# Side-chain changes in a nanobody against a Candidatus Wildermuthbacteria phosphatase-domain protein

The nanobody covers a largely hydrophobic surface where a strand, a helix and nearby loops meet. The target is a tyrosine-specific protein phosphatase domain-containing protein from Candidatus Wildermuthbacteria, possibly represented here by one domain.

Target sequence: MIGIGTAKEGRQKAAEGSVFVINVAEVELNPSAHLCCPVNDGDEQKPRFSIAVLDGLATIIQEKVNEGQEVFVHCEGGLWRSPLVVAWYYKRYGNMSLAQAYEKVRKIRPNLKEVLDWMIVRP

Starting nanobody (VHH): QVQLVESGGGLVQAGGSLRLSCAASGRSISRYNVGWFRQAQGKEREFVATIHPSIPMMYYTNSVKGRFTISRDDATNTVYLQMNSLKPEDTAIYYCAASESKKPGLYSSESDYAYWGQGTQVTVSS

Modelled complex:
């Protein structure tokens, strides 16, 4: 099972100790996360998301799922960066398009904000 | 290859802090997954933390998350391990290691790493 949420929820999950917590935003939001990997380049006007980063995170999520480990992916608000990471995982390992993956994620984060194709870059 | 030299170890009281340095020479540290491992007396060497060579991906073993921070400074060709809120259980020889592997993964196993430093002793007294 893969959860998505806020930084506050991520800190709670990390303290409970039973869930593998991935912070995909600034390290200061959750110093106790098992994995920290900020996914955007910090450009507020033209944000970019690296395919290499998204692929690396998807591989790690799949490894933890194969171990039977519950995973929780968070950013600050749980509506933009962490939905992308989980959608990218479903795209990579679930035989679906990114659009289909976002619809799967929307069932647990109805107000998510999709990342646009031009924001996702190869280099 | 790359040669790795650890420094910054020492004796500290519980609750204290230390910063370990892993200085690289021969090659740029930016080319490697770099990890910290530790070995307490009579125990197997265990993973502590790792940092990815080209993306800001850092991973920590459960017993140190929230207390230890790994970082890299390419200008000084050095990787650091900031250790806060130290406990007697953190007493060990700490080793820096580097991997050229391009495989996806967390790089949390000794077998992922080809290059190793000599180690630096950290002793935490209660």
């Amino acid at each position: 099972m893969i959860g998505i949420g806020t930084a506050k929820e991520g800190r709670q999950k990390a303290a409970e100790g039973s869930v593998f917590v991935i912070n995909v935003a600034e390290v200061e939001l959750n110093p106790s996360a098992h994995l920290c990997c900020p996914v955007n380049d910090g450009d507020e006007q033209k944000p970019r998301f690296s395919i290499a980063v998204l692929d690396g995170l998807a591989t790690i999520i799949q490894e933890k799922v194969n171990e039977g480990q519950e995973v929780f992916v968070h950013c600050e608000g749980g509506l933009w960066r962490s939905p992308l990471v989980v959608a990218w995982y479903y795209k990579r390992y679930g035989n679906m398009s990114l659009a289909q993956a976002y619809e799967k994620v929307r069932k647990i984060r109805p107000n998510l904000k999709e990342v646009l194709d031009w924001m996702i870059v190869r280099p | 290859q790359v040669q790795l030299v650890e420094s910054g170890g020492g004796l500290v009281q519980a609750g204290g802090s230390l910063r370990l340095s892993c200085a690289a020479s021969g090659r740029s540290i930016s080319r490697y997954n770099v990890g910290w491992f530790r070995q307490a007396q009579g125990k197997e060497r265990e993973f502590v933390a790792t940092i990815h060579p080209s993306i800001p991906m850092m991973y920590y073993t459960n017993s140190v998350k929230g207390r230890f921070t790994i970082s890299r400074d390419d200008a000084t060709n050095t990787v650091y391990l900031q250790m806060n809120s130290l406990k007697p259980e953190d007493t060990a020889i700490y080793y820096c290691a580097a991997s050229e592997s391009k495989k996806p993964g967390l790089y949390s196993s000794e077998s992922d790493y080809a290059y190793w430093g000599q180690g630096t002793q950290v002793t935490v007294s209660s």

Numbering is sequential along each chain and follows no antibody scheme. All structures and outcomes come from comparing computed models, and none is measured.

The binder's CDR2 runs along the target strand carrying Leu35 and Cys36. Backbone hydrogen bonds join binder Met58 to target Cys36 and binder Tyr60 to target His34, while CDR3 rests against the helix carrying target Ile60. Every change is made in the binder, on the current lead, which is initially the starting design.

## Tyrosine 59 to phenylalanine, leucine 106 to valine

This variant's affinity probably sinks below that of the current lead. Tyr59, in CDR2, lies against target Phe20, His34 and Leu35, and Leu106, in CDR3, meets target Ile60. The changes remove a hydroxyl and shorten an aliphatic side chain. The variant cannot be placed reliably, so its contacts are unknown.

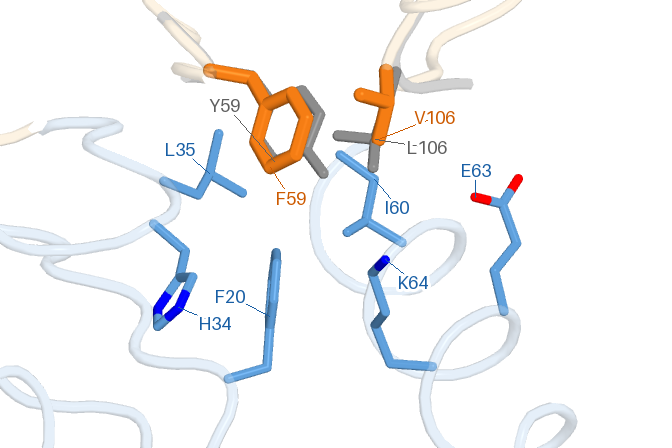
Tyrosine 59 to phenylalanine and leucine 106 to valine near target Phe20, His34, Leu35 and Ile60, with old side chains gray, new ones orange and target residues blue. The close-ups each come from a single predicted structure, whose polar contacts are dashed; the text follows the consensus of the predictions, so the two can differ.

## Tyrosine 59 to glycine, leucine 106 to valine

The computed effect on binding is strongly unfavorable, with no dependable pose. This design differs from the previous one only at position 59 and fares worse, suggesting that a ring covering target Phe20, His34 and Leu35 is worth more than a bare backbone.

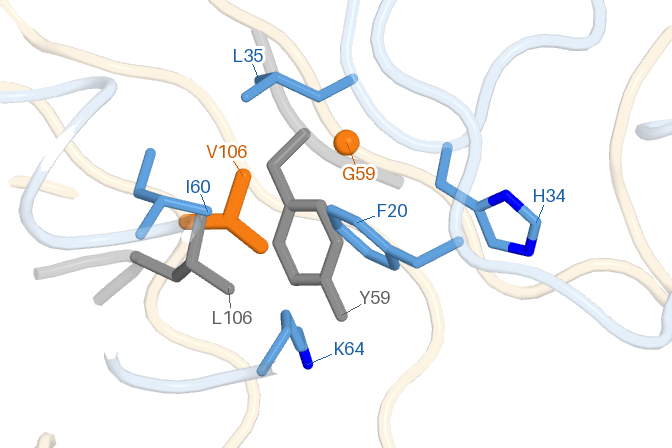
Tyrosine 59 to glycine and leucine 106 to valine, with target Phe20, His34, Leu35 and Ile60.

## Proline 56 to threonine, leucine 106 to aspartate

These changes severely compromise predicted affinity. Pro56, in CDR2, originally touches target Pro38, but the new arrangement is unresolved. Aspartate may be costly beside target Ile60, where its charge has to shed water against a hydrocarbon.

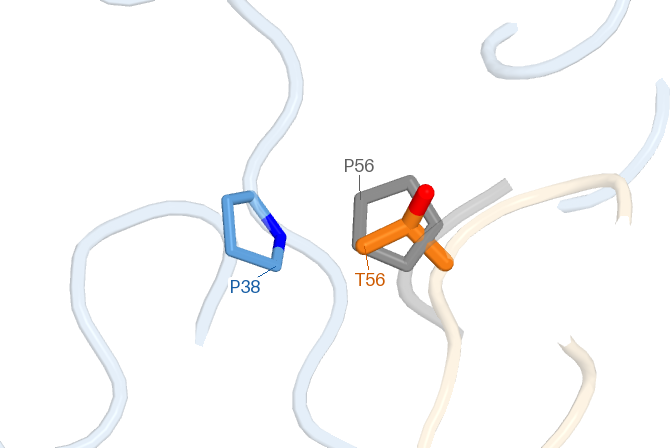
Proline 56 to threonine, with target Pro38.

## Proline 56 to alanine, tyrosine 59 to lysine

This pair is expected to weaken the complex greatly, and its geometry is uncertain. Alanine offers less surface to target Pro38, while lysine puts a flexible, charged chain where a ring covers target Phe20 and Leu35.

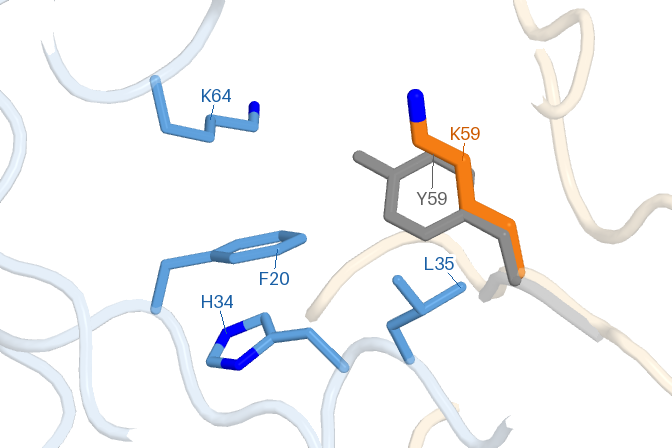
Tyrosine 59 to lysine, overlaid on the earlier design's pose, with target Phe20, His34 and Leu35.

## Isoleucine 55 to tyrosine, methionine 57 to aspartate

With these CDR2 changes, contact with the target should weaken sharply. Ile55 meets target Val53, and Met57 sits among target Leu35, Cys37, Leu57 and Ile60. No reliable pose emerges. A carboxylate probably suits that nonpolar cluster poorly, although the bulky tyrosine may also contribute.

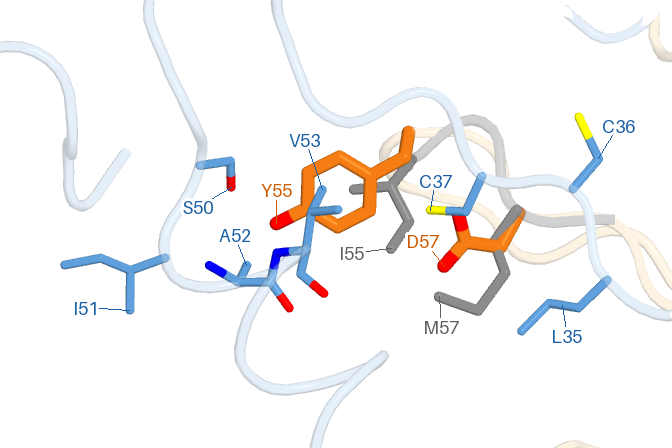
Methionine 57 to aspartate and isoleucine 55 to tyrosine, overlaid on the earlier design's pose, with target Leu35, Cys37 and Val53.

## Isoleucine 55 to valine, serine 109 to arginine

Affinity probably stays about level with the current lead, which is retained. Valine preserves the contact with target Val53, so a smaller branched side chain appears sufficient. Neither serine nor arginine at CDR3 position 109 engages the target consistently.

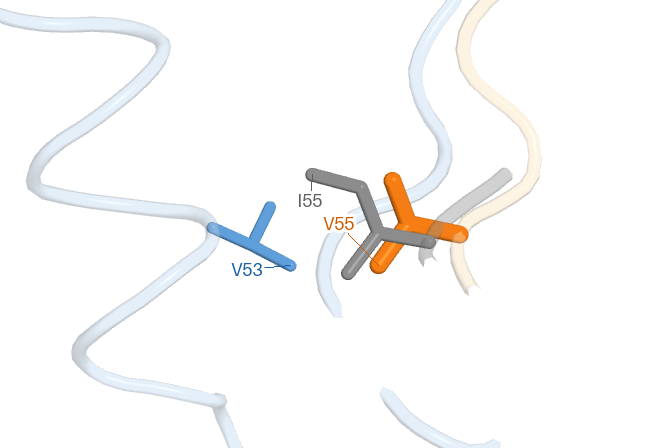
Isoleucine 55 to valine, with target Val53.

## Isoleucine 55 to phenylalanine, leucine 106 to tryptophan

The prediction for binding is highly unfavorable, and the binder's placement is unclear. Large rings replace the aliphatic groups that meet target Val53 and Ile60. Both are hydrophobic, so shape or crowding is a plausible cause.

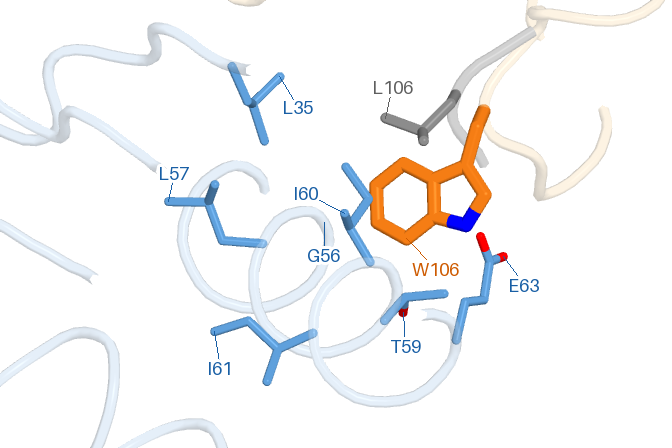
Leucine 106 to tryptophan, overlaid on the earlier design's pose, with target Leu35, Gly56 and Ile60.

## Methionine 58 to phenylalanine, leucine 106 to tryptophan

The two changes greatly reduce modelled affinity and leave the pose undetermined. Met58 lies against target Cys36 as well as pairing with its backbone. A rigid ring might disturb that pairing, or tryptophan might crowd target Ile60.

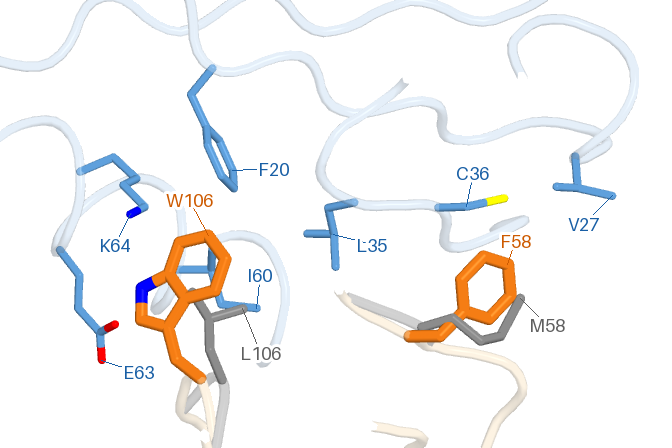
Leucine 106 to tryptophan and methionine 58 to phenylalanine, overlaid on the earlier design's pose, with target Cys36 and Ile60.

## Proline 56 to glycine, tyrosine 59 to threonine

A much weaker complex is expected, and no trustworthy pose is found. Glycine leaves no side chain for target Pro38, and threonine is probably too short to span target Phe20, His34 and Leu35.

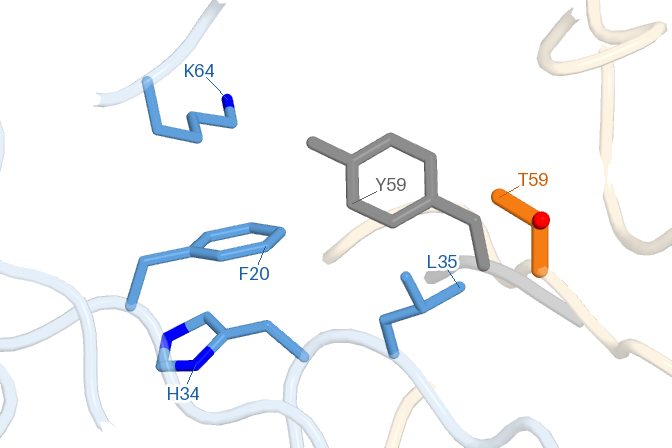
Tyrosine 59 to threonine, with target Phe20, His34 and Leu35.

## Methionine 58 to phenylalanine, tyrosine 59 to leucine

When both changes are applied, binding should weaken. The new contacts cannot be assigned. Leucine retains hydrophobic bulk near target Phe20 and His34 but lacks a flat face, and its effect is inseparable from that of the ring introduced beside target Cys36.

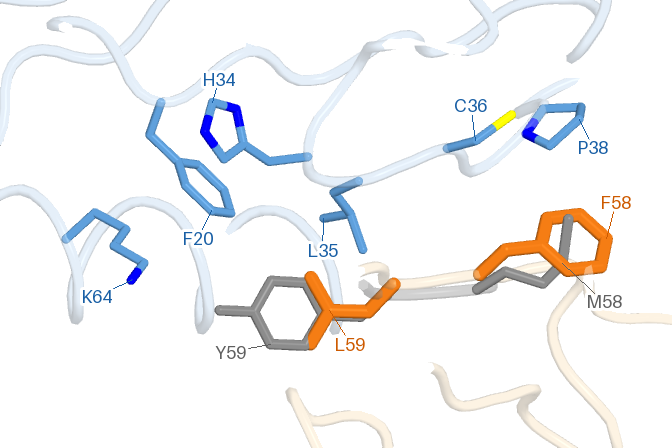
Tyrosine 59 to leucine and methionine 58 to phenylalanine, with target Phe20, His34 and Cys36.

## Arginine 31 to aspartate, glycine 105 to lysine

This variant's affinity probably rises above that of the current lead, and both changes are carried forward. Position 31, in CDR1, makes no stable contact before or after. In CDR3, Gly105 grazes target Glu63, whereas Lys105 grazes target Ile60, and neighboring Pro104 loses its contact with target Thr59. These contacts do not explain the gain.

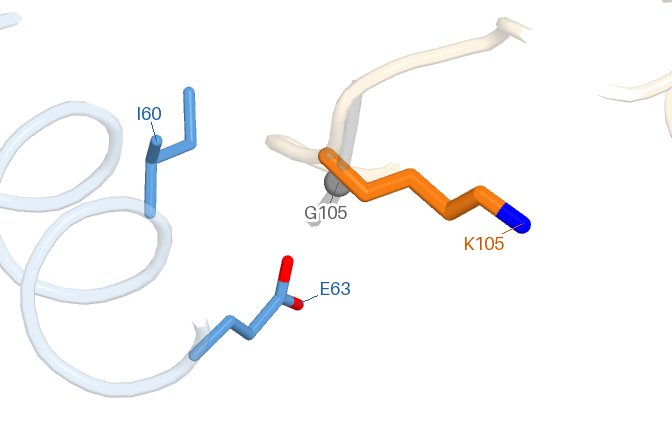
Glycine 105 to lysine, with target Ile60 and Glu63.

## Tyrosine 59 to asparagine, leucine 106 to tryptophan

Against the new lead, the computed effect is strongly unfavorable, with no settled pose. The lead's Tyr59 covers target Phe20 and His34, which a small polar amide is unlikely to do. Tryptophan again replaces the leucine facing target Ile60.

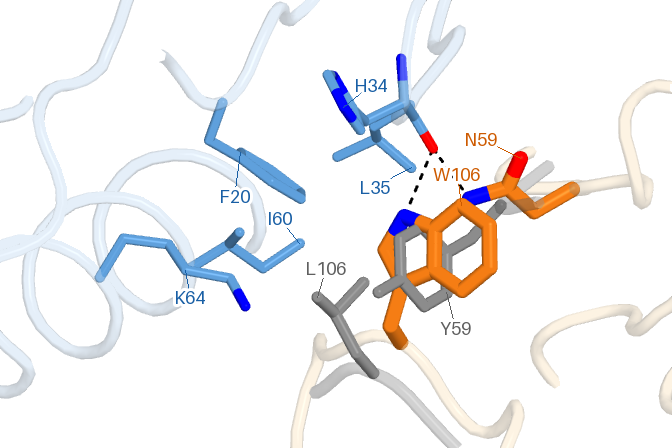
Leucine 106 to tryptophan and tyrosine 59 to asparagine, with target Phe20, His34 and Ile60.

## Tyrosine 59 to alanine, leucine 106 to phenylalanine

These changes heavily compromise predicted affinity, and the interface cannot be defined. Alanine removes the ring from target Phe20 and His34. Adding a ring near target Ile60 does not compensate and may itself fit poorly.

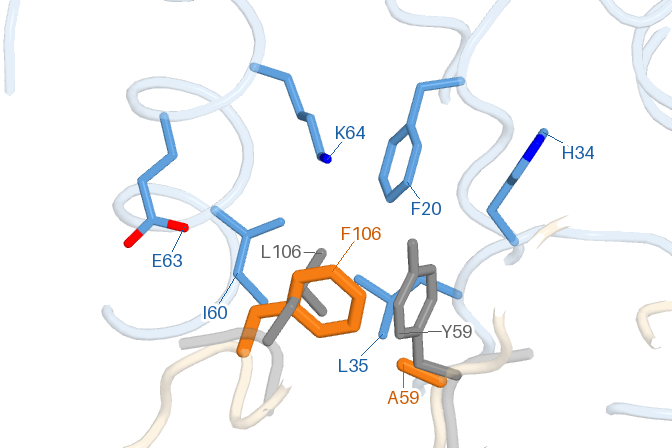
Leucine 106 to phenylalanine and tyrosine 59 to alanine, with target Phe20, His34 and Ile60.

## Isoleucine 55 to glutamine, tyrosine 59 to isoleucine

The complex is expected to weaken substantially, and its arrangement is doubtful. Glutamine brings a polar group to target Val53, while branched isoleucine probably cannot reproduce the ring's coverage of target Phe20 and His34.

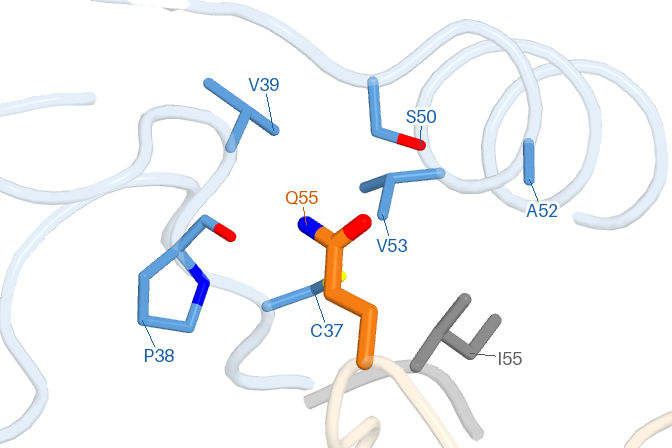
Isoleucine 55 to glutamine, overlaid on the earlier design's pose, with target Cys37, Pro38 and Val53.

## Methionine 58 to isoleucine, proline 104 to aspartate

With this pair, contact with the target should weaken greatly. The variant has no reliable placement. Isoleucine branches close to the backbone that pairs with target Cys36. Aspartate replaces a proline now resting on target Gly56, and its charge may suit that nonpolar helix face poorly.

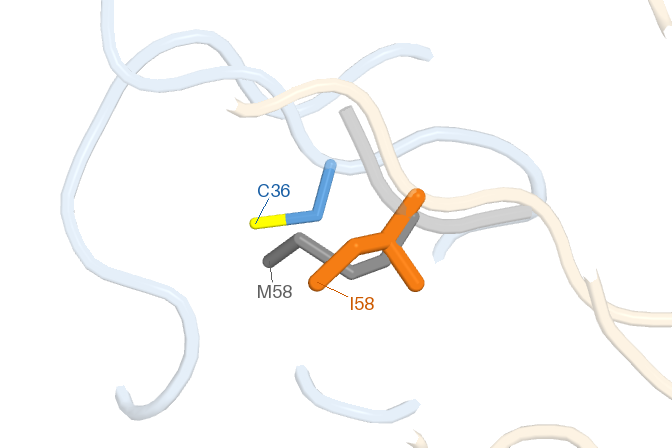
Methionine 58 to isoleucine, with target Cys36.

## Lysine 105 to glycine, serine 108 to threonine

Affinity probably falls below that of the current lead. Both lysine and glycine only brush target Ile60, and CDR3 position 108 has no persistent contact in either form, so the contacts offer no explanation. The result is consistent with a benefit from Lys105, but the accompanying threonine prevents a firm assignment.

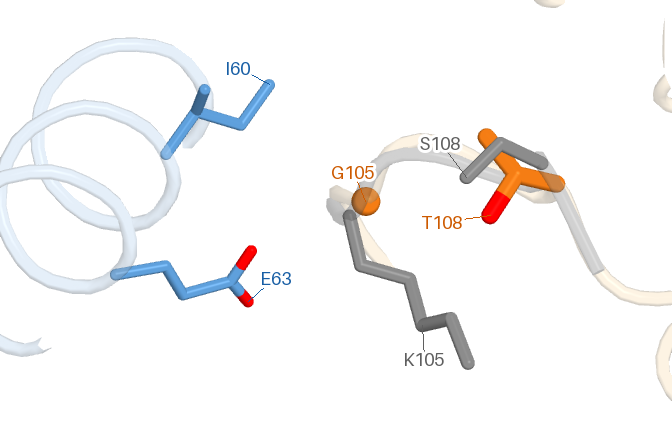
Lysine 105 to glycine and serine 108 to threonine, with target Ile60 and Glu63.

## Proline 104 to isoleucine, serine 109 to lysine

The computed effect on binding is strongly favorable, and this design becomes the current lead. Where Pro104 meets only target Gly56, Ile104 also reaches target Ala52 and Val53. Binder Leu106 gains target Leu35, while binder Met57 loses target Ile60. Position 109 still makes no lasting contact, so broader hydrophobic coverage of the helix is the likelier explanation, although neither change is tested alone.

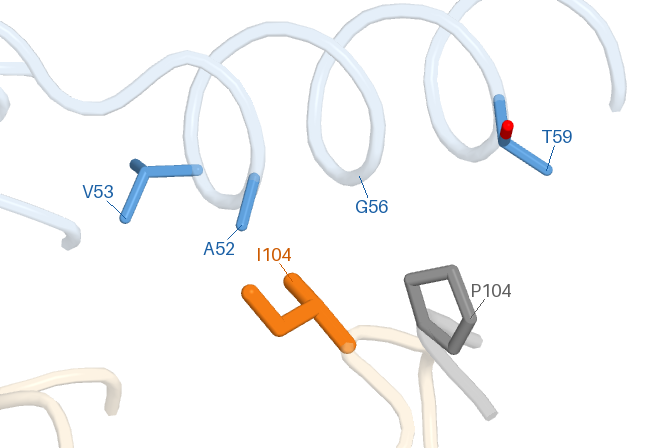
Proline 104 to isoleucine, with target Ala52, Val53, Gly56 and Thr59.

## Proline 56 to arginine, tyrosine 107 to leucine

These changes boost predicted affinity, and both are kept. Arg56 preserves the contact with target Pro38, hydrogen-bonds to the backbone of target Asn40 and forms a salt bridge with target Asp41. Its long chain and charged tip plausibly account for the gain. CDR3 position 107 has no consistent contact as either residue, but an indirect contribution remains possible.

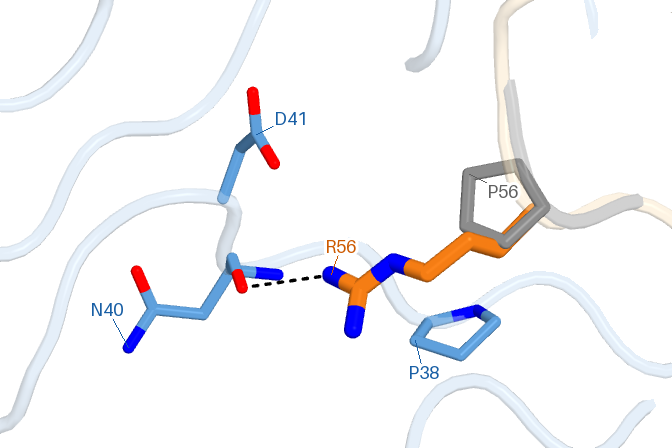
Proline 56 to arginine, with target Pro38, Asn40 and Asp41.

## Final design and target preferences

The best design carries Asp31, Arg56, Ile104, Lys105, Leu107 and Lys109. It is predicted to bind far better than the starting nanobody, with a confidently modelled interface.

Final sequence: QVQLVESGGGLVQAGGSLRLSCAASGRSISDYNVGWFRQAQGKEREFVATIHPSIRMMYYTNSVKGRFTISRDDATNTVYLQMNSLKPEDTAIYYCAASESKKIKLLSKESDYAYWGQGTQVTVSS

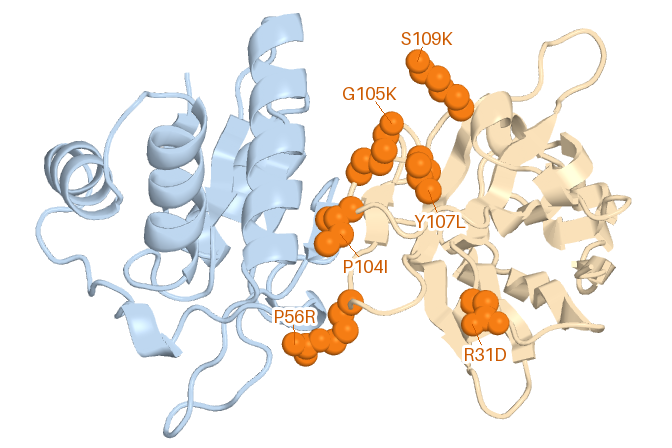
The final complex, with the target pale blue, the binder pale orange and side chains that differ from the start as orange spheres.

The predictions favor an intact CDR2 pairing with the target strand. Binder Met57 covers target Leu35 and Cys37, Met58 meets target Val27 and Cys36, and Tyr59 spans target Phe20, His34 and Leu35. Framework residues Tyr60, Asn62, Lys65 and Gly66, never varied, add hydrogen bonds to target His34, Ala14 and Pro31.

Toward the helix, the models favor medium-sized aliphatic side chains: isoleucine or valine at binder position 55 for target Val53, isoleucine at 104 for target Ala52, Val53 and Gly56, and leucine at 106 for target Leu35 and Ile60. At position 56 they favor arginine, which reaches target Asp41.

Because every design pairs two changes, individual penalties remain inferences. The predictions argue against replacing binder Tyr59, Met58 or Leu106, placing large rings or glutamine at 55, and introducing aspartate at 57, 104 or 106, where the target surface is nonpolar.